Scientist: The target is the plasmid maintenance system killer protein from Levilactobacillus lanxiensis.

Target sequence: MINKGKENKNFAVLLRSYLVGAEKLKSKLRGNLMELDFESHKLGKIFNTHVSMVKRFGPLIAHGVEKRLAEIQSAERLSQISHLPPARLHLLLGDLQDFYAVSVTSNVRLVFYGLDMYGKQIVDKERITKIVITKVSDYHDK

Starting nanobody, numbered sequentially along the chain: EVQLVESGGGVVQPGGSLRLSCVASRIIVGSRAMAWYRQTPGNQRDWLATIFPQGSTSYADSVKGRFTVSRDNAKNTVYLQMNSLRPEDTALYYCRDRTNDYWGQGTLVTVSS

Co-folded model of the target and the binder:
């Protein structure tokens, strides 16, 4: 966010021009797809290659995670991911309030939270354009 | 190895206030979701509040409006400001790193007249 100080008409013109430019950029990037990020460097390294994911999670879970991530990366907004099987996108409750999950296998889910186009953490899936992956959760590892 | 050290607990009268601190080592509290929990004898740990890296916060209904979670990234510390304390807030309070499932040792809060 750019604060140009309290200059007169130049500040107001600059702010309006900035907002119009952001809308035009978003329009030109209309096919822009969801972005992924990771809550830790260690987690990001694991997800960086298929080999490291298989080593960490085994081939079945790694394949499932890669499939869900490919689906998410092909969407413009999180709302385009189905709450129905196989993905079963859902907002979590309790101590994972304001986190989302998708199913990876019958026993494993991918847990993350969403960001809007300004980088703010939100729960409105219609506005989420980036997710931050926090863990791959087996209910045995709770 | 990650360590979370809670402090700031003590004995306080109903209606009083306390500020708990959670100092972390070997993780950066501003880069992951951090949470506060409490536990009474014979019960599971109850989630109270979460602070996300981007500054958003979530609260359990039982503490919403009375407790505030915050953090100081320069000190690598998460705080829980507890106001309008009640006897039922008496518990052992824990800080948790949600990503790696690390817990602190806890700090005891006793609310009694």

Colleague: All the structures and outcomes here are model predictions, and none is an experimental measurement.

Scientist: The first trial is S31D/F52H/S58G/Y59K. In the nanobody's CDR2, F52 rests against the target's D98, F99, Y113 and Q121, S58 hydrogen-bonds to D98, and Y59 brushes Q97. S31, in CDR1, grazes the target's E39. What happens?

Colleague: The variant is far less likely to bind, by the model, which cannot place it reliably. Histidine is smaller and more polar than phenylalanine, glycine has no hydroxyl to offer D98, and aspartate may repel E39. Any of these could matter, but the swaps come together, so none can be singled out. The starting design remains the current lead.

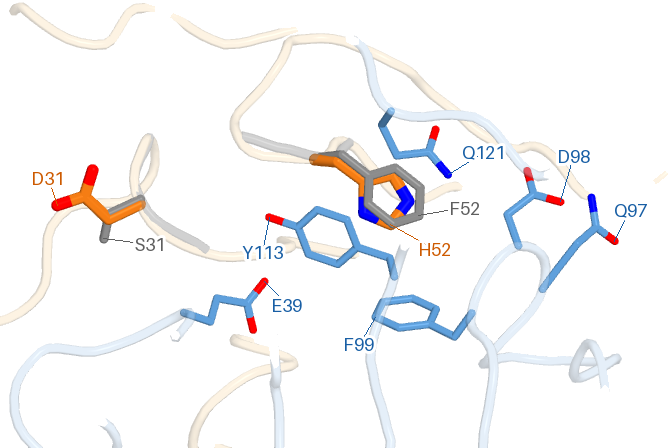
F52H and S31D are laid onto the earlier pose near target E39, D98, F99, Y113 and Q121, with old side chains gray, new ones orange and target residues blue. Only one of the repeated predictions is pictured each time, with dashes for its possible hydrogen bonds; the text follows the consensus of the predictions, so the two can differ.

Scientist: What about S56Q? This CDR2 serine sits against the target's Q121 and hydrogen-bonds to both its backbone and its side chain.

Colleague: Predicted binding is about the same, so the serine stays. Glutamine keeps the backbone bond and the contact with Q121, loses the side-chain bond, and reaches the target's K120. The added contact may roughly offset the lost bond.

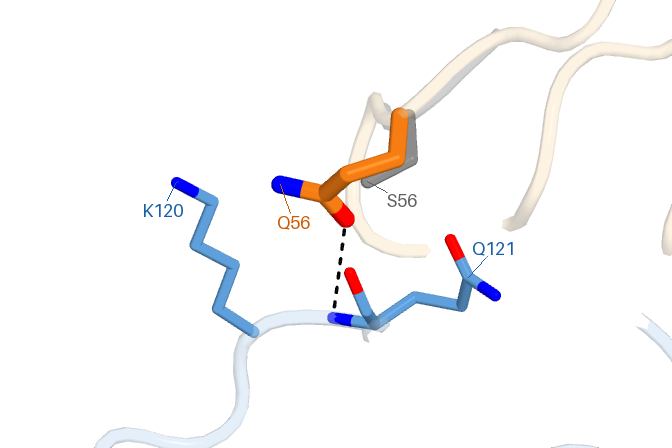
S56Q is shown beside target K120 and Q121.

Scientist: Next is R32F, in CDR1, where the arginine lies against the target's E39.

Colleague: That is predicted to diminish binding sharply, and it is dropped. No dependable pose emerges to inspect. My inference is that a rigid, oily ring is a poor neighbor for an acidic loop, though that doesn't mean the position needs a positive charge.

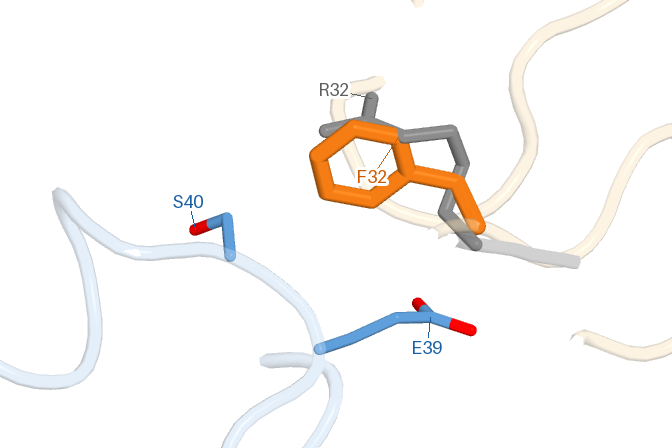
R32F is laid onto the earlier pose near target E39 and S40.

Scientist: And R32N/A33N/Q54F/Y59L? Alongside R32's contact with the target's E39, the backbone of A33 hydrogen-bonds to that same glutamate. In CDR2, Q54 hydrogen-bonds to the target's Y113 and touches both it and L115, while Y59 grazes Q97.

Colleague: By the model, this one is much less likely to bind, and we keep the current lead. Its position on the target is uncertain. Phenylalanine cannot make Q54's hydrogen bond, and the asparagines change the loop facing E39, but this trial cannot separate those effects.

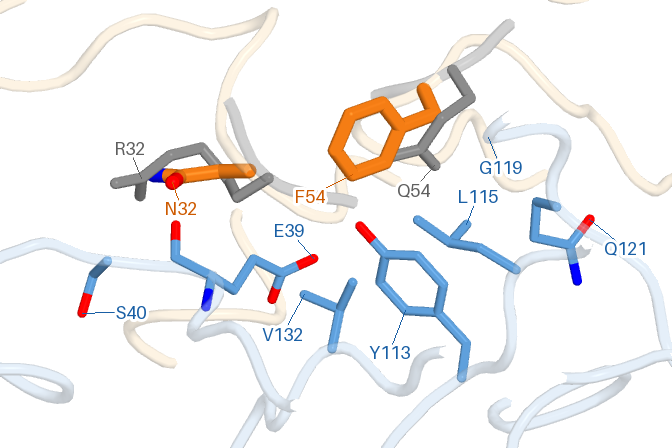
Q54F and R32N are laid onto the earlier pose near target E39, S40, Y113, L115 and Q121.

Scientist: Take A33Y alone, then. The alanine's link to the target is that backbone bond to E39.

Colleague: The swap is predicted to diminish binding greatly, so it isn't kept. The model finds no convincing arrangement for the complex. Tyrosine is far bigger than alanine, and the space near the target's E39 and F99 may be too tight for its ring.

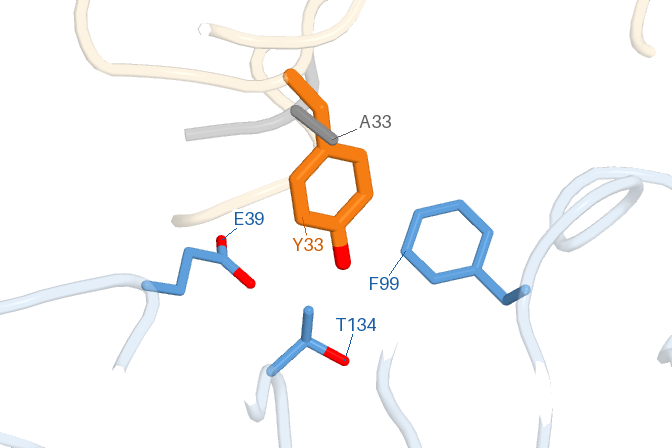
A33Y is shown with target E39, F99 and T134.

Scientist: How does S56R fare? It replaces the serine that hydrogen-bonds to the target's Q121.

Colleague: With arginine there, the nanobody is far less likely to bind, by the model, and we stay with serine. There is no trustworthy pose. Since glutamine is tolerated, simply outgrowing serine is unlikely to be the trouble. Arginine's still greater length, or its positive charge near the target's K120, could be.

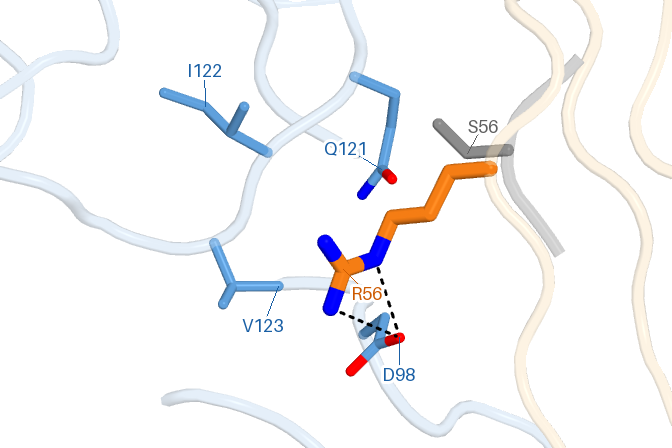
S56R is shown with target D98, Q121, I122 and V123.

Scientist: Over in CDR3, R96 forms a salt bridge with the target's D95. What does R96G do?

Colleague: It leaves predicted binding essentially unchanged, and the current lead stands. Glycine makes no lasting contact with the target, and the nanobody's framework residue Y37 also loses its hydrogen bond to D95. So this salt bridge appears dispensable, perhaps because the nanobody's R98 also pairs with D95.

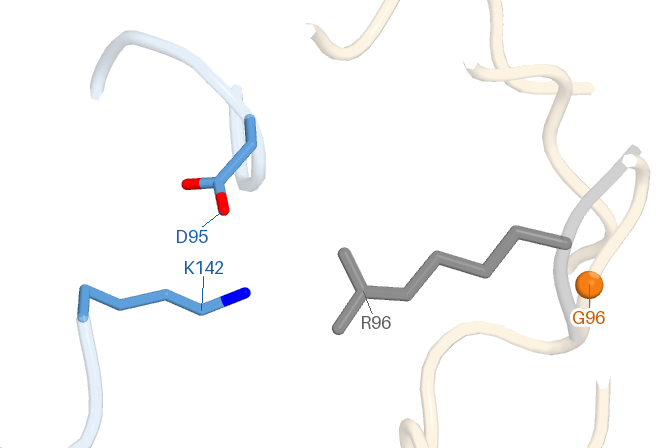
R96G is shown with target D95 and K142.

Scientist: Now A33V, again at the CDR1 alanine whose backbone bonds to the target's E39.

Colleague: This is predicted to boost binding substantially, and it becomes the current lead. Valine settles against the target's F99. The backbone bond to E39 goes, as do the contacts of the nanobody's R32 with E39 and P53 with Y113. A compact hydrophobic side chain probably fills room beside F99 that alanine leaves empty and tyrosine overfills. Covering that nonpolar surface seems worth more than the contacts given up.

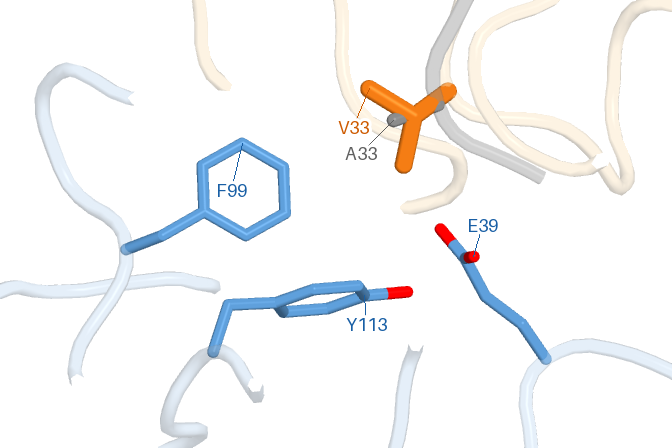
A33V is shown with target E39, F99 and Y113.

Scientist: With V33 in place, the next trial is F52N. The CDR2 phenylalanine lies against the target's D98, F99, Y113 and Q121.

Colleague: The model makes that far less likely to bind, so F52 stays. It cannot settle on a pose. A small polar amide probably cannot replace the broad nonpolar face that phenylalanine presents to the target's aromatic F99 and Y113.

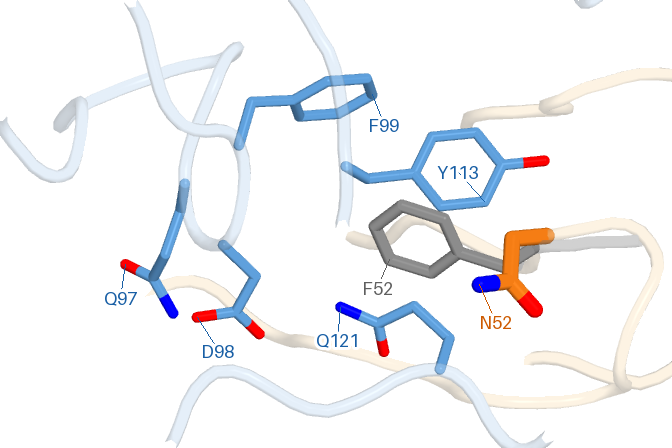
F52N is laid onto the earlier pose near target Q97, D98, F99, Y113 and Q121.

Scientist: What does S56Q do in this background? The serine still bonds to the backbone and side chain of the target's Q121.

Colleague: Once more, the prediction for binding hardly moves, and the swap isn't adopted. Glutamine makes the same trade, keeping the backbone bond and touching K120 while giving up the side-chain bond. Both tolerated residues bond to the Q121 backbone, which suggests that is the more useful interaction.

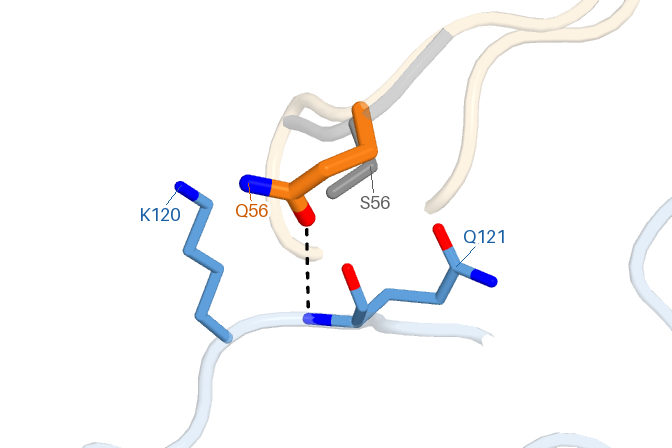
S56Q is shown in the V33 design beside target K120 and Q121.

Scientist: Next door in CDR2, T57 only brushes the target's D98. What comes of T57V?

Colleague: The variant is more likely to bind, by the model, and takes over as the current lead. Valine has no persistent contact with the target, so the contacts don't explain the gain. It is shaped like threonine, with a methyl replacing the hydroxyl, and might help the nanobody hold its local conformation, but that is a guess.

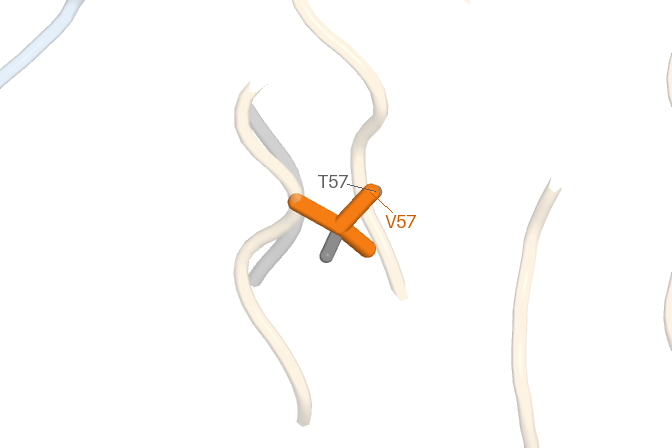
T57V is shown with no target residue close enough to be drawn.

Scientist: The current lead now carries V33 and V57. What about F52L, where the ring touches the target's F99, Y113 and Q121?

Colleague: Leucine is predicted to diminish binding severely, and we keep phenylalanine. The complex has no reliable pose. Leucine is hydrophobic, so that property alone seems insufficient. Taken with asparagine, and with histidine in the combined trial, it suggests the site wants the size and flat, nonpolar shape of the phenyl ring.

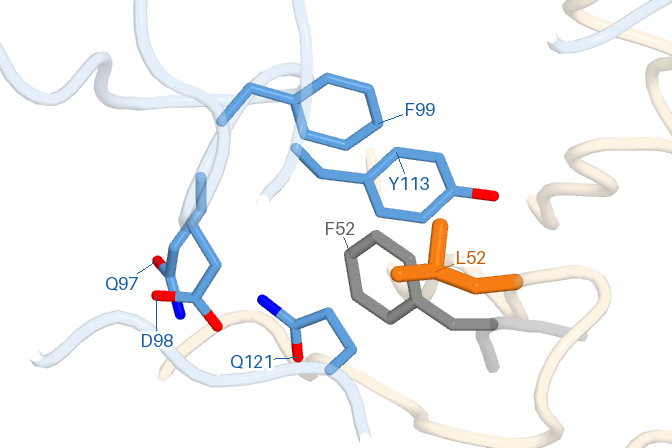
F52L is shown with target Q97, D98, F99, Y113 and Q121.

Scientist: And I28T? That CDR1 isoleucine makes no regular contact with the target.

Colleague: It is about as likely to bind as the current lead, by the model, and isn't carried forward. Threonine stays clear of the target too, which is probably why the added polarity matters so little.

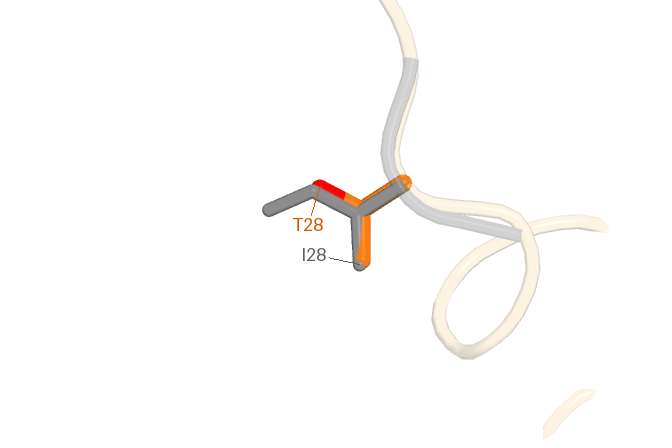
I28T is shown with no target residue close enough to be drawn.

Scientist: Then comes R98L, in CDR3. The arginine forms a salt bridge with the target's D95 and leans on L96, but it also sits near the like charge of K135.

Colleague: A large drop in binding is predicted, so R98 stays. The nanobody shifts to a different pose, where leucine only skims the target's A70, E71 and S74. Arginine's polar grip around D95 probably helps position the nanobody, and leucine's side chain can offer neither charge nor hydrogen bonds. Any relief from repulsion with K135 doesn't appear to compensate.

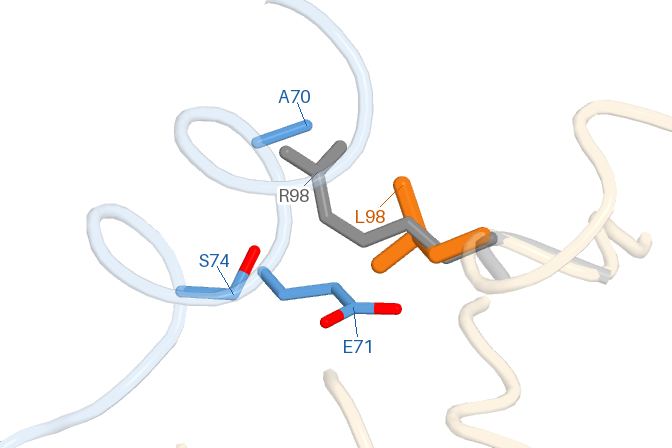
R98L is shown near target A70, E71 and S74, with the old binder laid onto the new pose.

Scientist: What about S31N/R32S/V33L/R96K? In the current lead, S31 and R32 have no lasting hold on the target, V33 only lightly touches E39, F99 and Y113, and R96 has its salt bridge to D95.

Colleague: Together they are predicted to boost binding, and this becomes the current lead. L33 fits snugly against the target's E39, F99 and Y113. N31 grazes E39, while S32 and K96 make no sustained contact. Elsewhere in the nanobody, Q54 regains its contact and hydrogen bond with Y113, and R98 exchanges its salt bridge for a hydrogen bond to the D95 backbone. Leucine's extra reach is a plausible contributor, but no trial isolates it, so the credit belongs to the set.

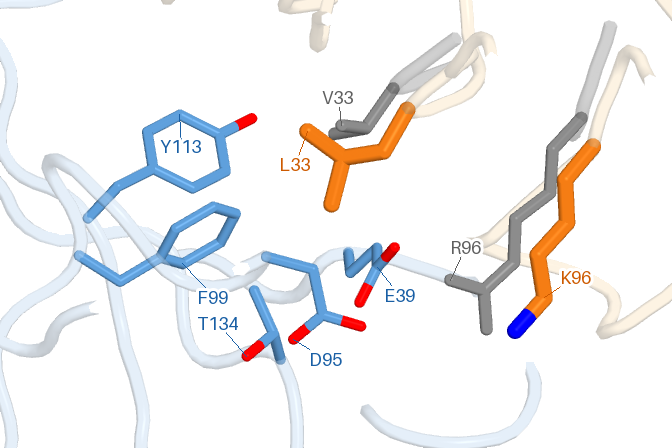
V33L and R96K are shown with target E39, D95, F99, Y113 and T134.

Scientist: Which design is best overall?

Colleague: That last one, which differs from the start by S31N/R32S/A33L/T57V/R96K. By the model, it is far more likely to bind than the starting nanobody, and its interface is predicted with confidence.

Final sequence: EVQLVESGGGVVQPGGSLRLSCVASRIIVGNSLMAWYRQTPGNQRDWLATIFPQGSVSYADSVKGRFTVSRDNAKNTVYLQMNSLRPEDTALYYCKDRTNDYWGQGTLVTVSS

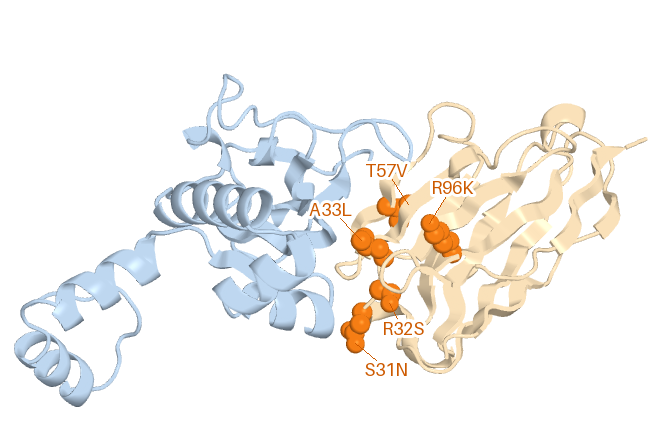
The whole final complex is shown with the target pale blue, the binder pale orange and the side chains that differ from the start as orange spheres.

Scientist: So what does this target want from a binder?

Colleague: The predictions favor nonpolar cover for the target's F99 and Y113, from a phenylalanine at nanobody position 52 and a medium-sized aliphatic residue, valine or leucine, at 33. They also favor valine at 57, for reasons the contacts don't reveal.

Polar partners surround that core. The nanobody's Q54 hydrogen-bonds to the target's Y113, S56 to the Q121 backbone, S58 to D98, T99 to E39, and the backbone of Y59 to Q97. Along the target's loop from G94 to Q97, framework W47 supplies a broad surface, while Y37 and R98 hydrogen-bond to D95. Of these residues, only S56 and R98 are swapped alone. The results favor a neutral polar side chain at 56 and keeping arginine at 98, although the final design needs no salt bridge to D95. Positions 28 and 96 look forgiving.

The swaps to avoid, by the model, are phenylalanine at 32, tyrosine at 33, smaller or more polar residues at 52, arginine at 56 and leucine at 98.